# Side-chain changes in a minibinder directed at a dehydrogenase

The starting design was a 76-residue minibinder with three helices and a closing loop, set against a largely helical face of its target, a dehydrogenase or possibly one domain of it. All structures and binding outcomes described here were predicted by computer, and none came from an experiment.

Target sequence: MAFFSRLRAQRAATRELGEGVWRRAHDRFERSLDRVFQVVEGISDDQVYNQLVKEANEMADLLPTVRQLCCTAHQLTPSNDEHIPQSTAGVHRSLTKSANDLATTAQVIAMMRMQAEAGENIDIESVRHRAQLVKEDVGRAAQLLTENE

Starting design: MSEEAKDYLKKMAKYIKVRNSVGKFTSVQEFAKENDKLRDEAMEAGDKALAAAGGNKDAIKELRSLLEELGFDPDF

Backbone model:
Amino acid sequence: MAFFSRLRAQRAATRELGEGVWRRAHDRFERSLDRVFQVVEGISDDQVYNQLVKEANEMADLLPTVRQLCCTAHQLTPSNDEHIPQSTAGVHRSLTKSANDLATTAQVIAMMRMQAEAGENIDIESVRHRAQLVKEDVGRAAQLLTENE
Amino acid sequence: MSEEAKDYLKKMAKYIKVRNSVGKFTSVQEFAKENDKLRDEAMEAGDKALAAAGGNKDAIKELRSLLEELGFDPDF
């Protein structure tokens, strides 16, 4: 009975995202987000942890938007292979850039963890700046998708 | 393989090397600046490489395979 729930989730993902570039864009963002949380979970300083988990949660709040953008893009220009549809290529680029910005944020947090462990001051504003870039990339994808509708 | 695809693979290799070498940087600002520069250059080269492929599925499949050998999970 539990495996039927997993099968339904896989079938829903295939219907909504396809098995092409939109599914991969969504999954890349999700994997990058997971890595942010993995790095934050390794922070031992409670004050630093609390600030960074707040930033991580704000970035996590983008995941439903990213999923919806990928679903809408798949409806407009379906993809089930490696081909990036020309009319929505800008949307795809902005989504993958957002996932890359999020992956960079995870590496910035990893550097900050090492700095904190060495007793150095950290600049939390660097993470806030990176989070803003992720938000802007997702927003740009949304704007471009609206222009294609 | 097109000249655009060769350029893209070269720039992607540089970007991936920096992304995997965060511990070699002593400054978050220096890492982020270099990372963003190389990523933007690689993404621009990727747009040109895909345009040069013109939807040729064999060319795109070869490019995907070479990116995977570099350790990058292709966006396409």

Binder helix 2 ran along the middle of the site. At one end, its V28 and F31 joined V22 of helix 1 over a patch formed by target Q107, V108 and M111. Further along, binder N35, D36, R39, M43 and D47 faced a polar surface that included target R93, K97, N100, D101, T104 and R130. Helix 3 reached target D81 and E82, while the closing loop met target R24, R28, R31, I84, H92 and T96.

Each variant was made from the working design, meaning the best one up to that point, and compared with it.

## 1. D58E

Binder D58, in helix 3, had no lasting contact with the target and was lengthened to glutamate. By the model, the variant was about as likely to bind as the starting design, which was retained. E58 also found no partner, so keeping the same charge away from the interface probably altered little.

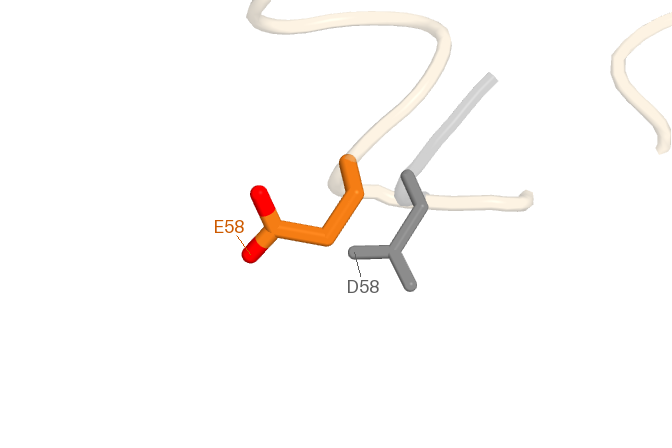
Binder change D58E, with the old side chain in gray and the new in orange; target residues, blue in the close-ups, were too distant to draw. Each close-up shows one of several predicted models, with close polar atoms joined by dashes; a bond that most other predictions lack is treated as absent in the text.

## 2. R39Q

Glutamine replaced binder R39 in helix 2. The arginine had rested against target N100 and formed a salt bridge with D101, but it also lay near the target's positive K97 and R130.

The variant was expected to be a far stronger binder and became the working design. Q39 still touched target N100 and now hydrogen-bonded to D101. Elsewhere, binder R19 settled against target A103, and binder N35 against target T104. The neutral amide probably relieved repulsion while preserving a polar link, suggesting that a salt bridge can cost more than it returns when like charges surround it.

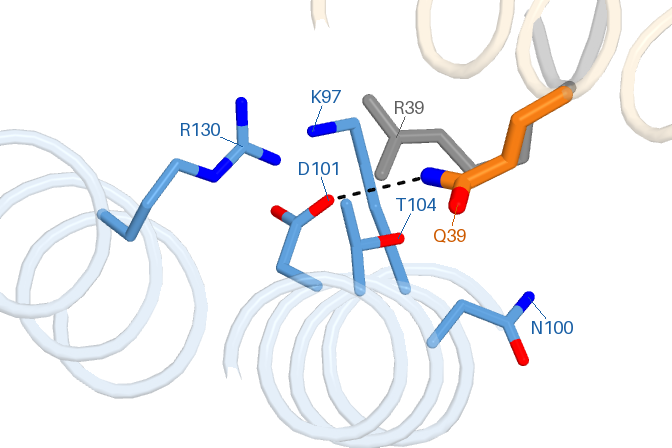
Binder change R39Q beside target K97, N100, D101, T104 and R130.

## 3. I60N

Binder I60, which leaned on target E82 from helix 3, became asparagine. This gave a poorer predicted binder and was not kept. N60 only grazed target E82 and H83. Although new hydrogen bonds appeared elsewhere, binder F72 lost target R28, and binder D75 lost target H92 and T96. Isoleucine's nonpolar bulk may have helped seat both helix 3 and the loop beyond it.

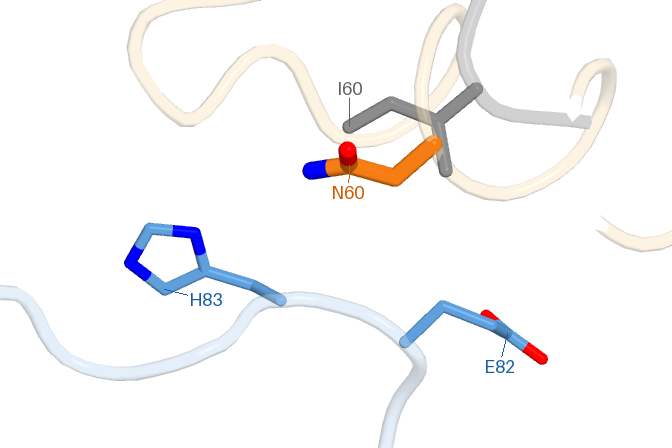
Binder change I60N with target E82 and H83.

## 4. Q39K

Lysine was placed at binder position 39, where glutamine touched target N100 and hydrogen-bonded to D101. The model judged this variant much less likely to bind, and Q39 stayed. The complex could not be placed reliably, leaving no contacts to interpret. Still, both lysine and arginine fared much worse than glutamine, consistent with repulsion from target K97 and R130.

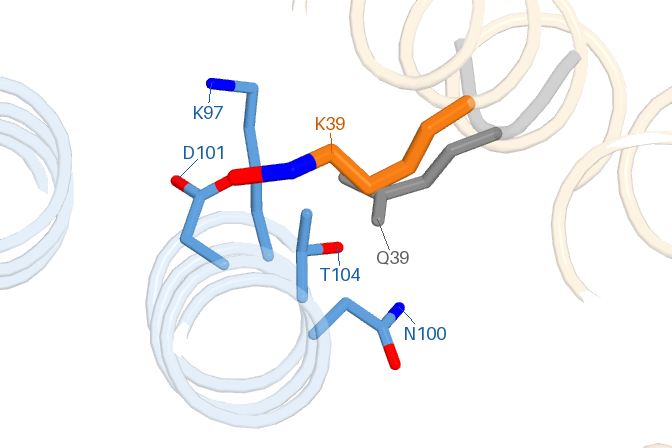
Binder change Q39K near target K97, N100, D101 and T104.

## 5. D36K

The charge of binder D36 in helix 2 was reversed. This aspartate had formed a salt bridge with target R130 while lying near the negative target D101. A much weaker binder was expected, so the change was discarded. No dependable arrangement of the complex emerged, but a plausible cause was that attraction to target R130 had become repulsion.

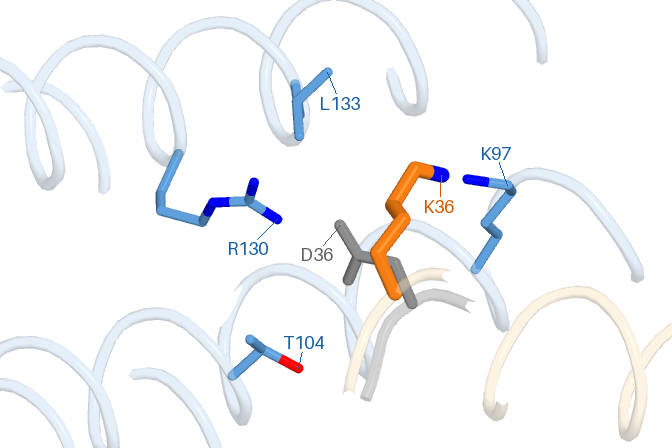
Binder change D36K among target K97, T104, R130 and L133.

## 6. F31D

Aspartate replaced binder F31, whose ring extended from helix 2 onto target Q107, V108 and M111. The result was a far poorer predicted binder, and phenylalanine was retained. D31 made no persistent contact, and the binder took up a different position. A short, charged side chain is costly to bury and probably could not stand in for the ring on this largely nonpolar patch.

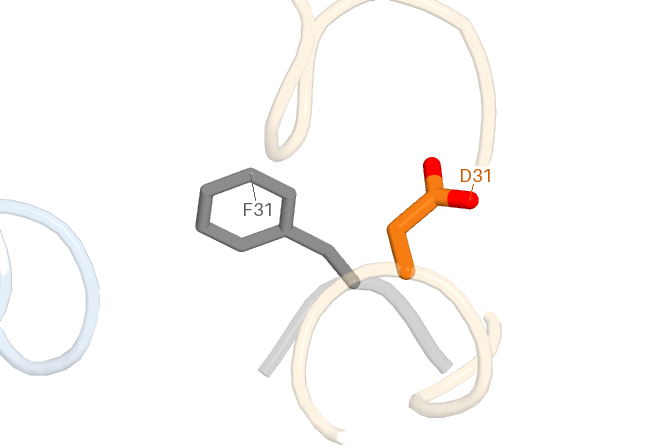
Binder change F31D, with the old binder overlaid on the new pose and no target residue near enough to draw.

## 7. D40W

Binder D40 in helix 2, which only brushed target R93 and K97, became tryptophan. Binding was less likely by the model, and the variant was set aside. W40 lay against target K97, and binder D75 gained packing, but binder R19 lost target A103 and Q107, and binder R64 lost target E82. Fitting the large ring may have disturbed these distant contacts, and it also removed a negative charge from a positive neighborhood.

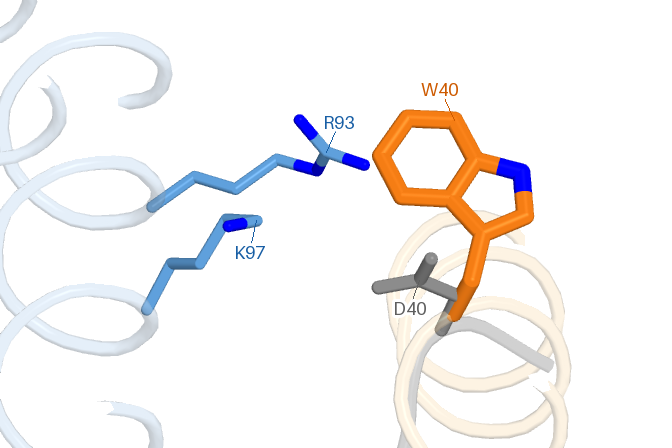
Binder change D40W opposite target R93 and K97.

## 8. V28W

Tryptophan was next tried at binder V28, which sat against target V108 and M111 from helix 2. The variant was expected to be a much weaker binder and was dropped. W28 kept target V108 and reached M112, S126 and R130, but neither it nor binder F31 rested on target M111 any longer. Binder R19 also left target A103. The ring was probably too large for the close fit that valine allowed.

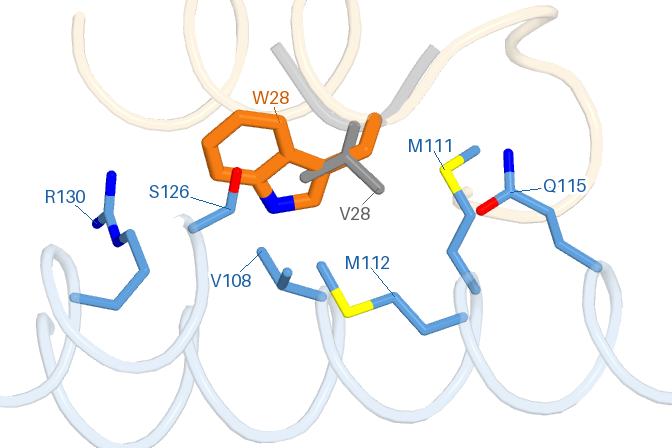
Binder change V28W with target V108, M111, M112, Q115, S126 and R130.

## 9. I60W

Binder I60, in contact with target E82, was enlarged to tryptophan. Predicted binding was essentially unchanged, so isoleucine remained. W60 spread across target E82, H83 and I84, while binder Y15 and R19 gained contact with target N100. Taken with I60N, this suggested that the position needed some nonpolar bulk but gained nothing from more.

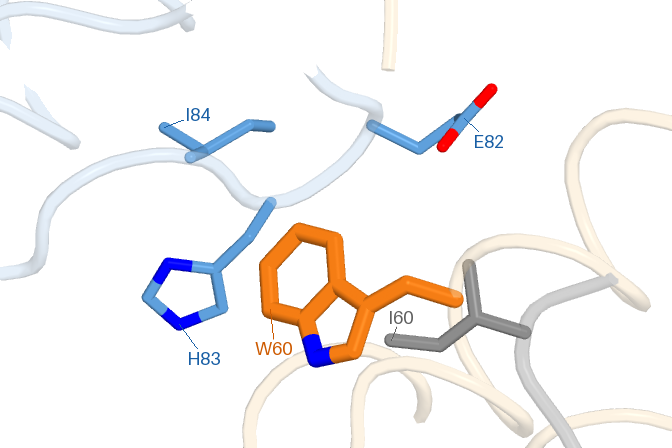
Binder change I60W beside target E82, H83 and I84.

## 10. M43Y

Tyrosine replaced binder M43, a helix 2 residue lying along target R93 and K97. This made a far poorer predicted binder and was not carried forward. Y43 kept contact with target K97 and made a backbone hydrogen bond with target R93 and a hydrogen bond to target N100. However, packing was lost between binder R19 and target A103, and between binder N35 and target T104. The rigid ring may have secured its local bonds at the expense of the wider fit.

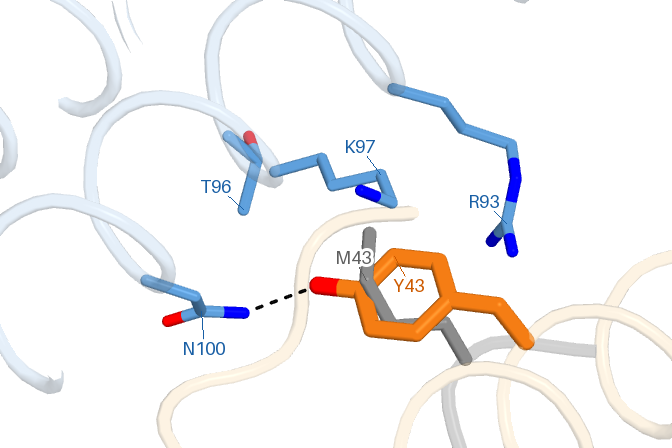
Binder change M43Y facing target R93, T96, K97 and N100.

## 11. F25D

Binder F25, in the loop between helices 1 and 2, made only glancing contact with target M111 and was changed to aspartate. By the model, the variant was far less likely to bind, and F25 stayed. D25 held no target contact, the binder shifted, and its V22 and F72 parted from target M111 and R28, respectively. Phenylalanine may have supported the binder's own nonpolar cluster, a role its target contacts would not reveal.

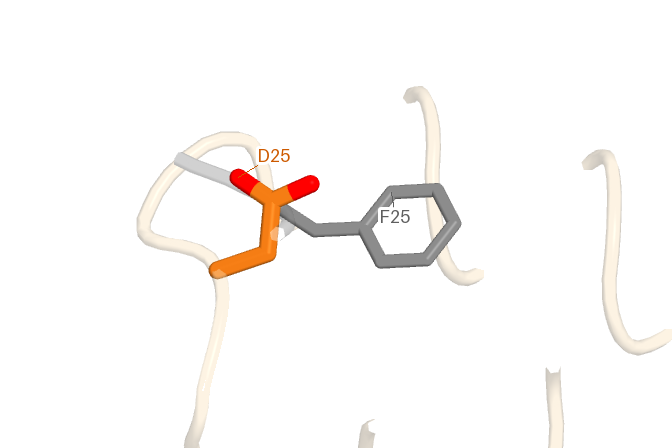
Binder change F25D, with the old binder superimposed on the new pose and no target residue within drawing range.

## 12. R64Y

In helix 3, binder R64 touched target E82 and lay near the similarly charged target R24. With tyrosine in its place, the design was expected to be a far weaker binder, and the change was rejected. Y64 still met target E82, but binder D75 lost its salt bridge to target R28 and its contacts with target H92 and T96. Loosening of the closing loop probably outweighed any relief from repulsion.

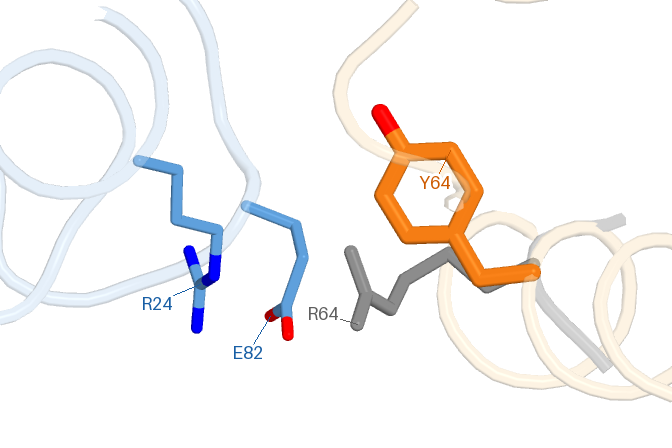
Binder change R64Y with target R24 and E82.

## 13. M43E

Binder M43, still resting on target R93 and K97, was changed to glutamate. The variant was a better predicted binder and became the working design, with Q39 retained. E43 stayed against target K97, formed a salt bridge with it and hydrogen-bonded to target N100. Binder D40 also paired with target K97, although binder R19 now lay near the positive target R28.

Tyrosine had reached target N100 too, so that bond alone was unlikely to explain the gain. More probably, a flexible, negative side chain suited this positive stretch of the target.

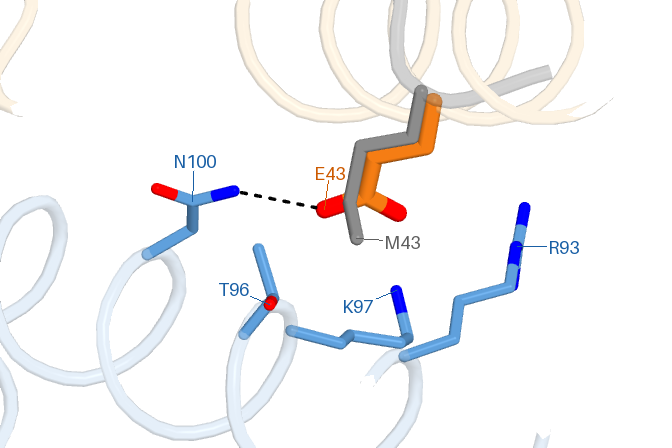
Binder change M43E beside target R93, T96, K97 and N100.

## 14. N20H

Histidine replaced binder N20, which skimmed target Q107 from helix 1. The model made this variant much less likely to bind, and asparagine was kept. H20 had no stable target partner, and binder R19 lost contact with target A103. These small differences did not explain so large a decline.

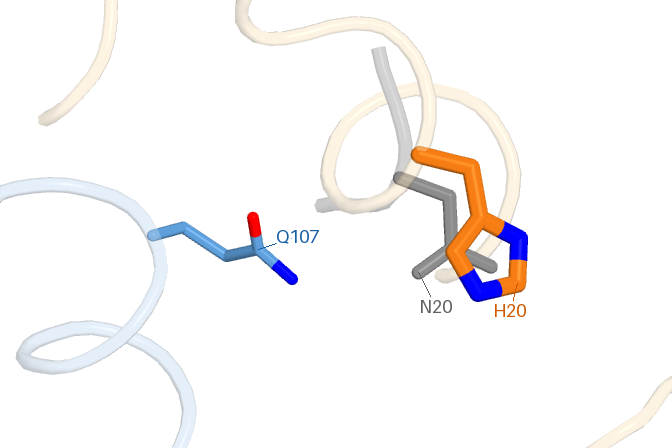
Binder change N20H near target Q107.

## 15. R19V

Binder R19 in helix 1 was shortened to valine. It had touched target A103, made a backbone hydrogen bond with target Q107 and lain near target R28. A far poorer predicted binder resulted, leaving the working design unchanged. V19 kept the backbone bond and rested on target Q107, and binder Q39 gained a hydrogen bond to target T104. Valine did not reach target A103, however, and that loss may have outweighed the removal of a repulsive charge.

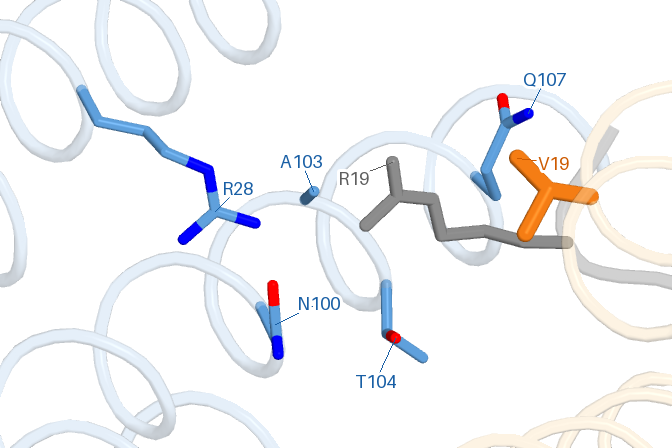
Binder change R19V with target R28, N100, A103, T104 and Q107.

## 16. R19F

The same binder arginine, with its contacts to target A103 and Q107, was changed to phenylalanine. This variant was expected to be a stronger binder and became the working design. F19 covered both target residues and preserved the backbone bond. Binder Q39 again hydrogen-bonded to target T104, while binder N35 lost its packing there.

Valine had also removed the charge and brought the new Q39 bond. The likely distinction was that phenylalanine was long enough to keep target A103 covered.

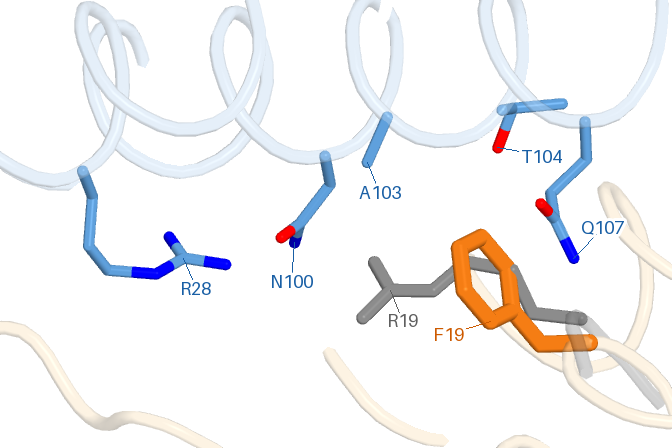
Binder change R19F among target R28, N100, A103, T104 and Q107.

## 17. E44A

Binder E44 in helix 2, which scarcely reached target R93, was trimmed to alanine. The variant was neither a better nor a poorer predicted binder, and glutamate remained. A44 made no sustained contact, suggesting that this peripheral position contributed little.

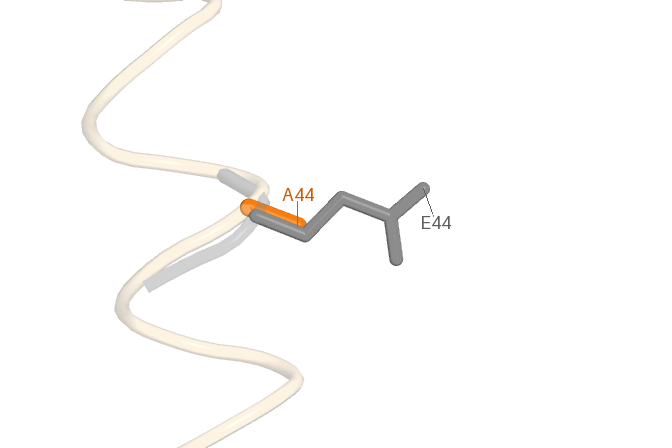
Binder change E44A, with no target residue close enough to show.

## The final design and what the target favored

The best design carried R19F, R39Q and M43E. It was expected to be a far stronger binder than the starting design, and its interface was modelled with confidence.

Final design: MSEEAKDYLKKMAKYIKVFNSVGKFTSVQEFAKENDKLQDEAEEAGDKALAAAGGNKDAIKELRSLLEELGFDPDF

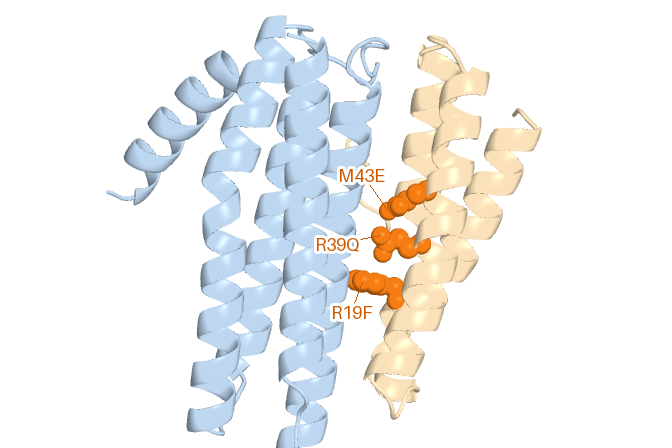
The final complex, with the target in pale blue, the binder in pale orange and the side chains changed by R19F, R39Q and M43E as orange spheres.

The predictions favored well-fitted nonpolar side chains over target A103, Q107, V108 and M111. On the binder, these were phenylalanine at 19 and 31 and valine at 28, alongside V22, which was never varied. Binder N20 and F25 were also worth preserving despite their slight contact.

Along the rest of helix 2, the predictions favored a neutral amide at binder position 39, bonded to target D101 and T104, flanked by acids. Binder D36 paired with target R130, and binder D40, E43 and D47 engaged target R93 and K97 between them. In helix 3, nonpolar bulk at 60 and arginine at 64 appeared to help keep the closing loop seated, with binder D75 against target R28, H92 and T96.

The changes to avoid, by the model, were positive charge at binder positions 36 and 39, aspartate at 25 and 31, a short side chain at 19, and large rings at 28, 40, 43 and 64. Extra contacts alone did not improve predicted binding. The favored changes matched the local charge while preserving most of the surrounding fit.